Interviewer: A phenylalanine flanked by glycines sits in a loop at the binding site of our target, a PTS EIIB type-2 domain-containing protein from the Terrabacteria group.

The target sequence is: MLNIVTVCGMGFGTSLMLAMQVRDIMSENGIDAKVDPVDLGSFKTMPADMVVAPRDMENQVTEGPAKVVVLIDNLVDKDEVSSKVLEAVKPLL

The starting minibinder, 94 residues long, is: SVVRLAAPVAQYGRRAAAAGRRFLAREGGKISARKARIIRALMRRIRTNIIYLSQLVDEFRRDKKKRKKTEKKMRAIMSVIRKVAKRLERVLAQ

This is the structural model for those sequences.
């Protein structure tokens, strides 16, 4: 089971939206994953297989403990989120 | 149905974002750069979540098989819009 986190820079909201999208993507593709929205402070201490975050968080999340980093430019673009997440998950399977 | 609440919640969010925009036009040169960045970030989050809520409303209307799941997502996103809009209002009042 993969451990995936979503992070945003201003508390909840965006990380929850991303988590809901990523959960759907994993479920629709039969990938066994736990997806949790977390704040940035918690993220820095949480090992994860993948982090999904907005582009403006790049510096904060690339310095963190996740094995793979996925950066999303348009958070409401379902095709962008799906294609980036599915490509990034391949080496973790 | 929770779908009836989507328009009022989106309107509340849009009004808060508009108040933020007017505040920045009026006071932007008088407040700290940090405060201005916070206001703009909250406005952006409101707008992004309103767009996603609109996508969920469309999904609710088109996909009856996922209706209950879509309603749960709509409730969560409406809660986010309310919270971020309230936070923006508090920042504007400071």
């Amino acid at each position: 089971m993969l451990n995936i986190v979503t992070v945003c820079g201003m508390g909840f909201g965006t990380s929850l939206m991303l988590a809901m999208q990523v959960r759907d993507i994993m479920s629709e593709n039969g990938i066994d994953a736990k997806v949790d929205p977390v704040d940035l402070g918690s993220f820095k201490t949480m090992p994860a297989d993948m982090v999904v975050a907005p582009r403006d968080m790049e510096n904060q999340v690339t310095e963190g403990p996740a094995k793979v980093v996925v950066l999303i430019d348009n958070l409401v673009d379902k095709d962008e989120v799906s294609s980036k997440v599915l490509e990034a998950v391949k080496p973790l399977l | 149905s929770v779908v009836r609440l989507a328009a009022p919640v989106a309107q509340y969010g849009r009004r808060a974002a508009a108040a933020g925009r007017r505040f920045l036009a009026r006071e932007g040169g008088k407040i700290s750069a940090r405060k201005a960045r916070i206001i703009r970030a909250l406005m952006r989050r409101i707008r992004t979540n309103i767009i996603y809520l609109s996508q969920l409303v469309d999904e609710f209307r088109r996909d009856k098989k996922k209706r209950k799941k879509t309603e749960k997502k709509m409730r969560a996103i409406m809660s986010v819009i309310r919270k971020v809009a309230k936070r923006l209002e508090r920042v504007l009042a400071q």

How do they meet?

Designer: Every structure and binding outcome here comes from a model, and none is a measurement. The binder uses its second and third helices. They cover the target loop from M10 to G13, a helical surface bearing M17, M20, Q21 and D24, and another loop containing L75 and V76. Each design is built on the best one so far, the baseline, and compared with it.

Interviewer: Does binding rise after I77M/V84N?

Designer: Yes, it is predicted to rise, and this becomes the baseline. Both edits are on the third helix. I77 lies against target M20, whereas the flexible methionine reaches target M17. Position 84 has no steady target contact before or after, but neither edit can be credited separately.

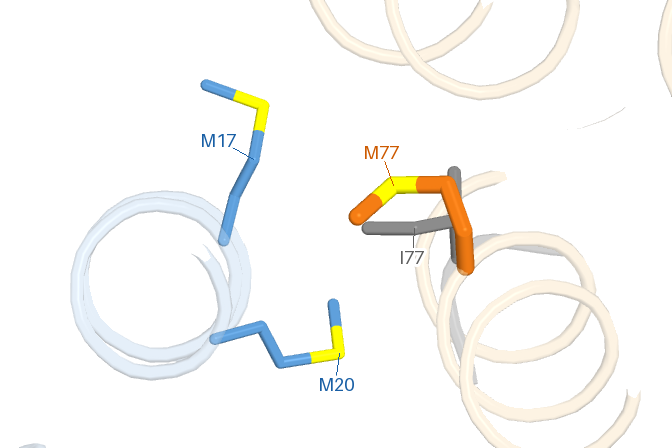
I77M beside target M17 and M20, with the old side chain gray, the new one orange and target residues blue. Throughout, dashed lines are the polar contacts of just the one model drawn; the text goes by what most predictions agree on, which may be fewer bonds.

Interviewer: How does Y52W alter the interaction?

Designer: The predicted interaction is greatly diminished. Y52, on the second helix, rests against target M17 and Q21. With tryptophan, the binder has no reliable placement on the target. The larger ring may not fit the space that tyrosine fills.

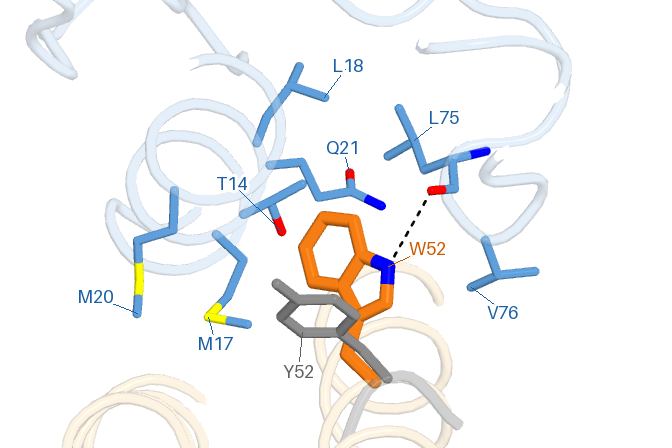
Y52W with nearby target residues, including M17, M20 and Q21.

Interviewer: Might T48L/K73E be expected to bind more poorly?

Designer: Yes, far poorer binding is expected, with no trustworthy bound structure. T48 on the second helix touches target M17 and L75, while K73 on the third lies along target M20 and forms a salt bridge with D24. Glutamate would put like charges together there, although the leucine may also contribute.

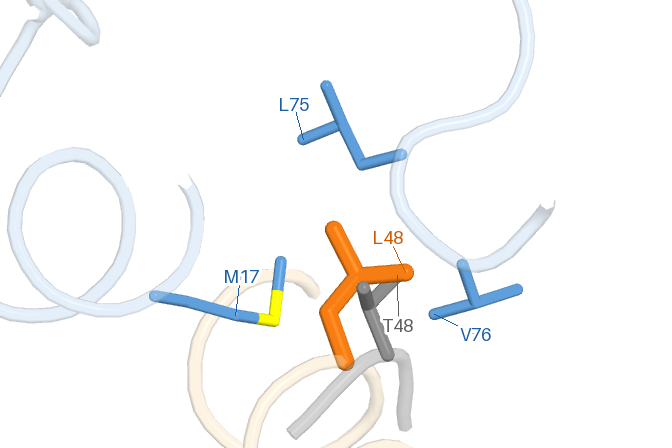
T48L with target M17, L75 and V76.

Interviewer: Where does R45Y/R87F land relative to the baseline?

Designer: On par in the predictions, so the baseline stays. R45, on the second helix, touches target M10 and hydrogen-bonds to its backbone. Tyrosine instead lies against target M10 and T14 and bonds to D56. On the third helix, R87 only grazes target M10 and G11, while phenylalanine meets F12. The contacts change without an evident net gain.

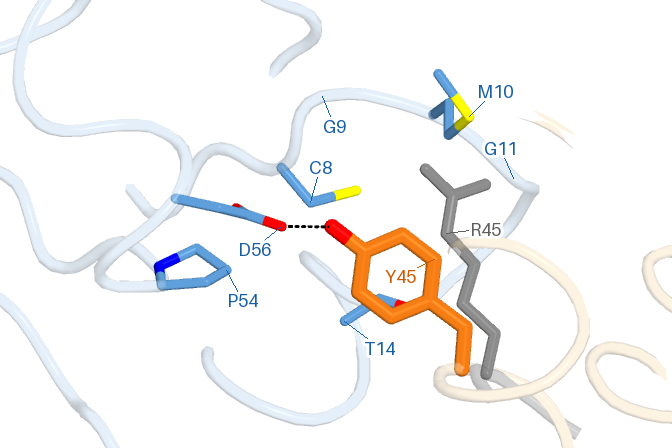
R45Y with nearby target residues, including M10, T14 and D56.

Interviewer: Does I38F/M77E leave affinity intact?

Designer: No, predicted affinity drops sharply, and the binding arrangement becomes uncertain. In the baseline, I38 on the second helix touches target M10, and M77 touches target M17. Burying a glutamate against methionine is plausibly costly, but the bulkier ring at 38 could also be responsible.

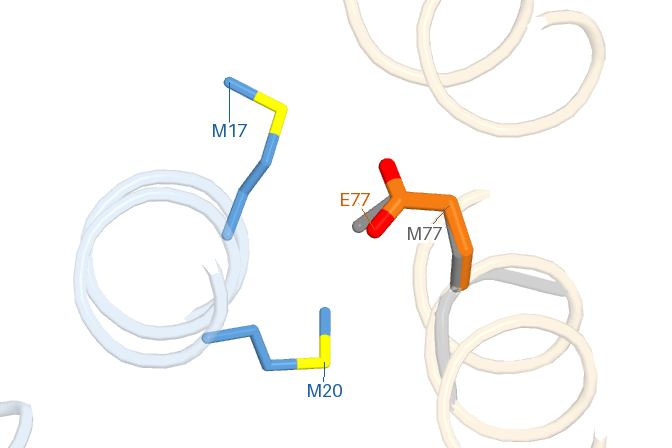
M77E laid onto the earlier design's pose, with target M17 and M20.

Interviewer: Is Q55W enhancing, neutral or detrimental for affinity?

Designer: Strongly detrimental, as modelled. Q55, on the second helix, hydrogen-bonds to the backbone of target V76 and leans against K78. The tryptophan design finds no convincing pose. A rigid indole probably cannot present its hydrogen-bond donor where the slender glutamine does.

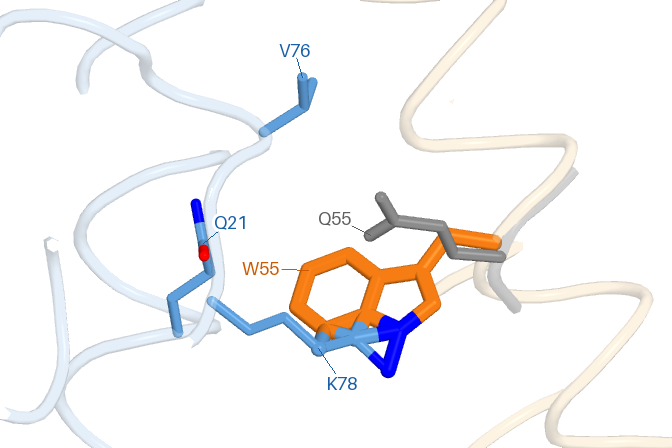
Q55W with target Q21, V76 and K78.

Interviewer: Does binding go up with K73R?

Designer: No, it is predicted to fall. Arginine keeps both the contact with target M20 and the salt bridge to D24, so these contacts do not explain the loss. Preserving the charge is not enough to match lysine here.

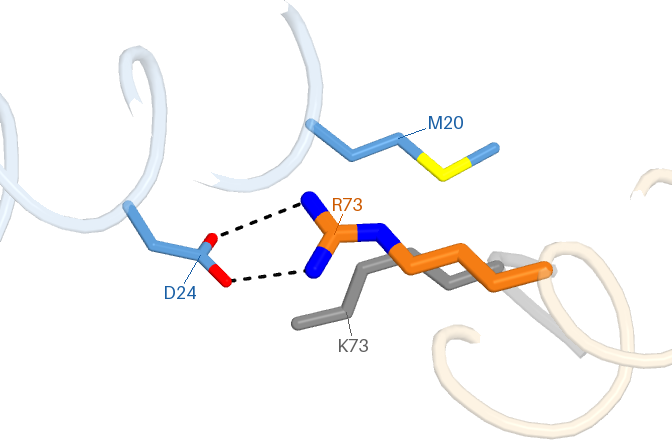
K73R with target M20 and D24.

Interviewer: What does I51M do to the interaction?

Designer: It diminishes the modelled interaction. On the second helix, isoleucine and methionine both sit against target V76. The contact alone offers no explanation, though the stiffer, branched isoleucine may give up less freedom on binding.

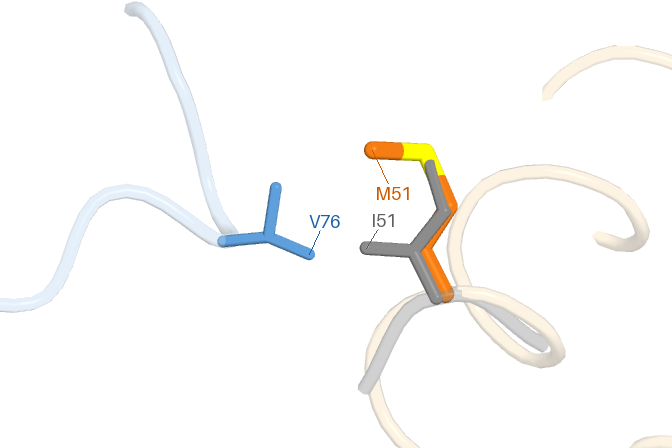
I51M beside target V76.

Interviewer: Would you expect Q55T to bind more poorly?

Designer: Yes, much poorer binding is expected, and no dependable complex emerges. Threonine is polar but shorter than glutamine, so it probably cannot span the gap to the backbone of target V76.

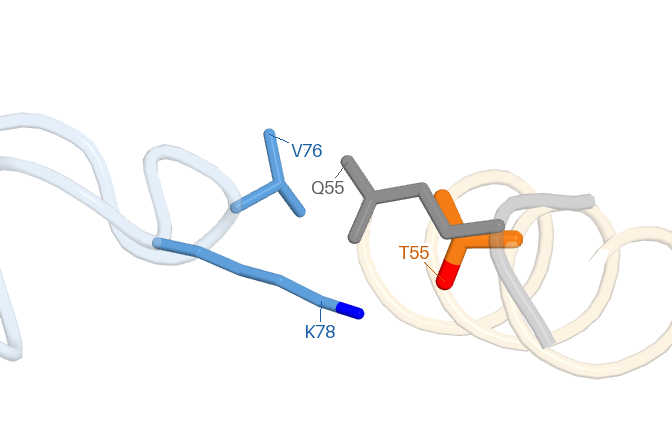
Q55T with target V76 and K78.

Interviewer: Where does I51W stand against the baseline?

Designer: Far below it in the predictions. Isoleucine fits against target V76, but with tryptophan the binder cannot be placed with confidence. Since methionine also loses ground, I infer that this spot suits a compact hydrophobic side chain.

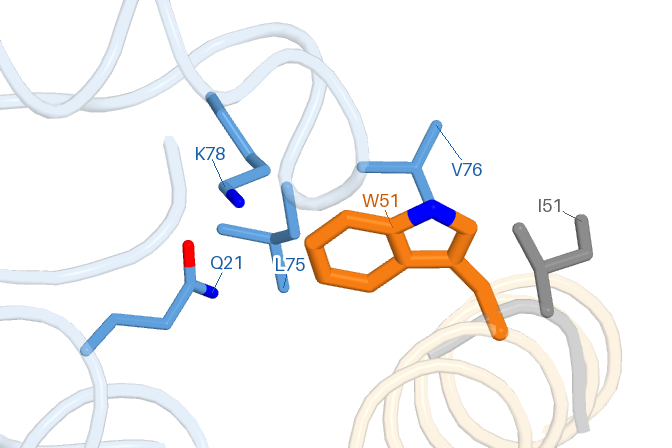
I51W with target Q21, L75, V76 and K78.

Interviewer: Is affinity preserved with Q55M?

Designer: No, computed affinity drops steeply, leaving no well-defined pose. Methionine is about as long as glutamine but cannot donate a hydrogen bond. That suggests the bond to the backbone of target V76 matters more than simply filling the space beside K78.

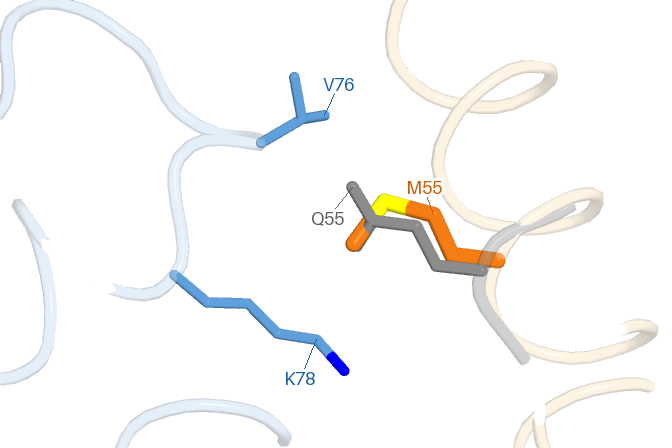
Q55M with target V76 and K78.

Interviewer: How would you classify Q55R: enhancing, neutral or detrimental?

Designer: Detrimental in the model, though less so than the other edits at 55. Arginine keeps the hydrogen bond to the backbone of target V76, which may soften the loss. It gives up the contact with target K78, whose positive charge could repel it.

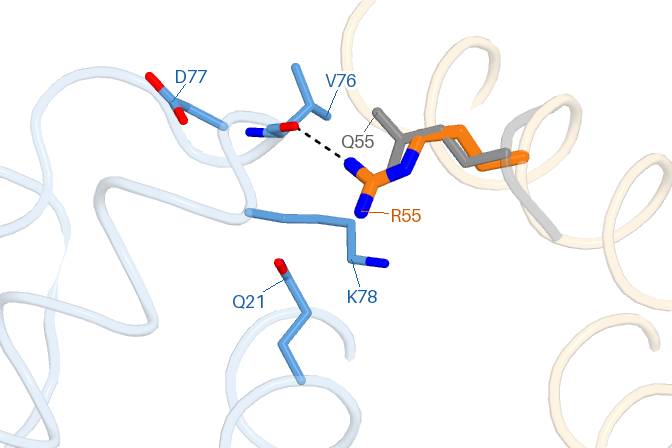
Q55R with target Q21, V76, D77 and K78.

Interviewer: Does binding rise after K73L?

Designer: No, predicted binding falls a long way, and the binder's placement is unresolved. Leucine could in principle cover target M20, but it cannot pair with D24. A purely hydrophobic side chain seems poorly suited beside that carboxylate.

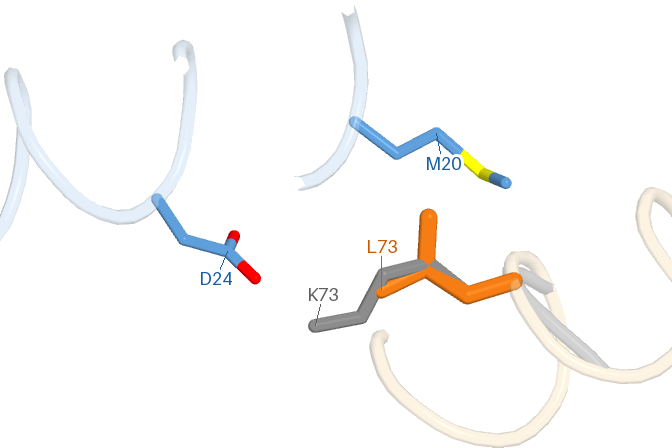
K73L laid onto the earlier design's pose, with target M20 and D24.

Interviewer: How does T48M/K73N change the interaction?

Designer: The computed interaction is diminished. Binder position 48 trades target M17 and L75 for V76. Asparagine at 73 still touches target M20 but lacks the salt bridge to D24. That loss is a plausible cause, although the paired edits cannot be separated.

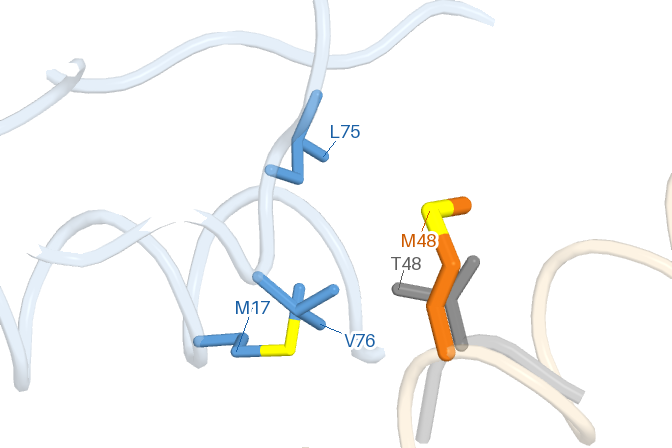
T48M with target M17, L75 and V76.

Interviewer: Might T48D bind more poorly?

Designer: No, it is expected to bind far better, and it joins I77M/V84N in the baseline. Threonine touches target M17 and L75, whereas aspartate rests against V76. Methionine makes the same switch in T48M/K73N, and no salt bridge or hydrogen bond appears for the aspartate, so the contacts do not explain so large a gain. A short, charged side chain may suit the edge of this loop, but that is conjecture.

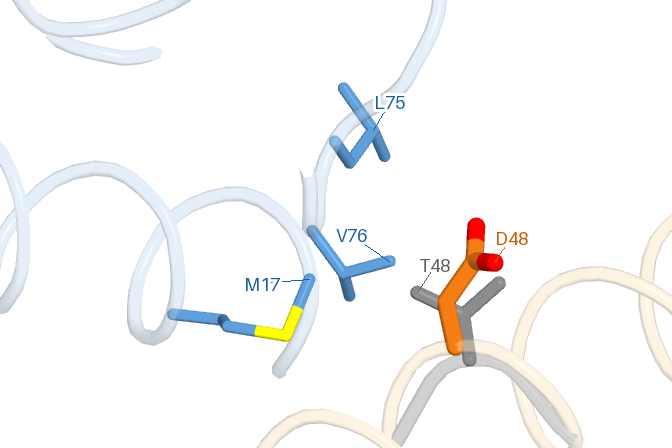
T48D with target M17, L75 and V76.

Interviewer: Where does R45A land relative to that baseline?

Designer: Above it in the predictions, so the edit is carried forward. In the T48D design, R45 hydrogen-bonds to target T14 and the backbone of M10. Alanine gives up those bonds and sits against target F12. Binder A41 also gains contact with F12, while binder V80 loses target G13. A small side chain may let the helix settle against the phenylalanine ring, which would fit the lack of gain from the earlier design with tyrosine here.

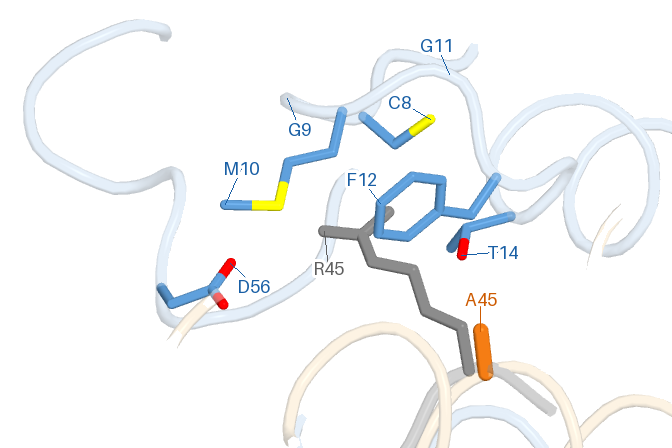
R45A with nearby target residues, including M10, F12 and T14.

Interviewer: Does L42D leave affinity intact?

Designer: Yes, predicted affinity is about the same, and the baseline keeps leucine. L42, on the second helix, lies against target F12, while aspartate only brushes M10, G11 and F12. Nearby, binder A41 loses F12, A45 gains target G11, and binder N49 replaces N84 in bonding to the F12 backbone. These shifts may offset one another.

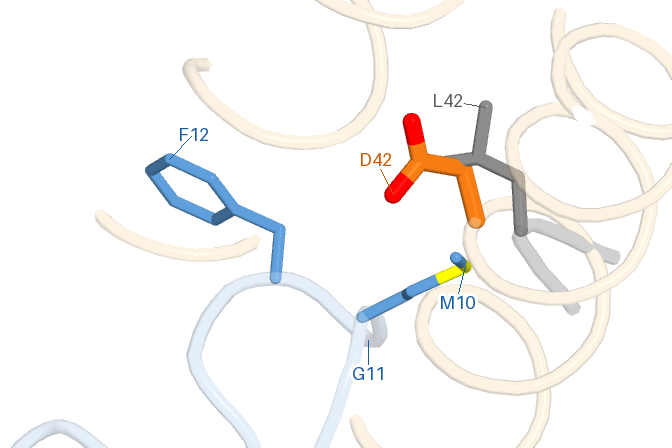
L42D with target M10, G11 and F12.

Interviewer: Is A76L enhancing, neutral or detrimental?

Designer: Neutral, as modelled, so alanine stays. A76, on the third helix, has no consistent target contact, and leucine only skims target M20. The position seems too peripheral for the added bulk to matter.

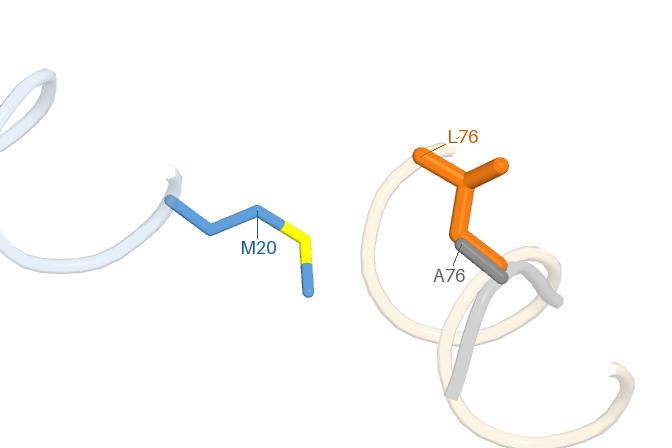
A76L beside target M20.

Interviewer: Which design is best overall?

Designer: The one carrying R45A/T48D/I77M/V84N, which is predicted to bind far better than the start and has a confidently modelled interface.

Its sequence is: SVVRLAAPVAQYGRRAAAAGRRFLAREGGKISARKARIIRALMRAIRDNIIYLSQLVDEFRRDKKKRKKTEKKMRAMMSVIRKNAKRLERVLAQ

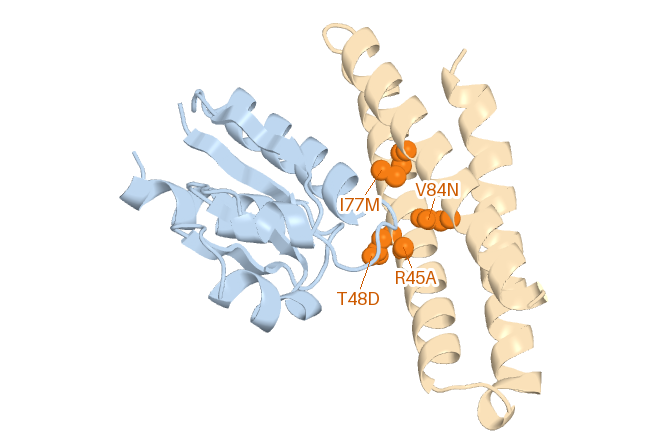
The whole final complex, with the target pale blue, the binder pale orange and side chains that differ from the start as orange spheres.

Interviewer: What does this target want from a binder?

Designer: At the target's V76 loop, the predictions favor aspartate at binder position 48, a compact isoleucine at 51, and glutamine at 55 to bond with the backbone. Against the target's helical surface, they favor tyrosine at 52, covering M17, M20 and Q21, and lysine at 73, lying along M20 and pairing with D24. Methionine at 77 meets target M17, though its benefit is seen only together with V84N.

Around target F12, they favor a small alanine at 45. Binder A41, L42, N84 and R87 also surround that residue, with N84 and R87 bonding to the loop's backbone. Positions 42 and 76 tolerate the edits tried.

The predictions argue against tryptophan at 51, 52 or 55, against a side chain at 55 that cannot reach and bond to the backbone, and against replacing the lysine at 73, even with arginine. Glutamate at 73 or 77 also looks unfavorable, although that evidence comes only from paired edits.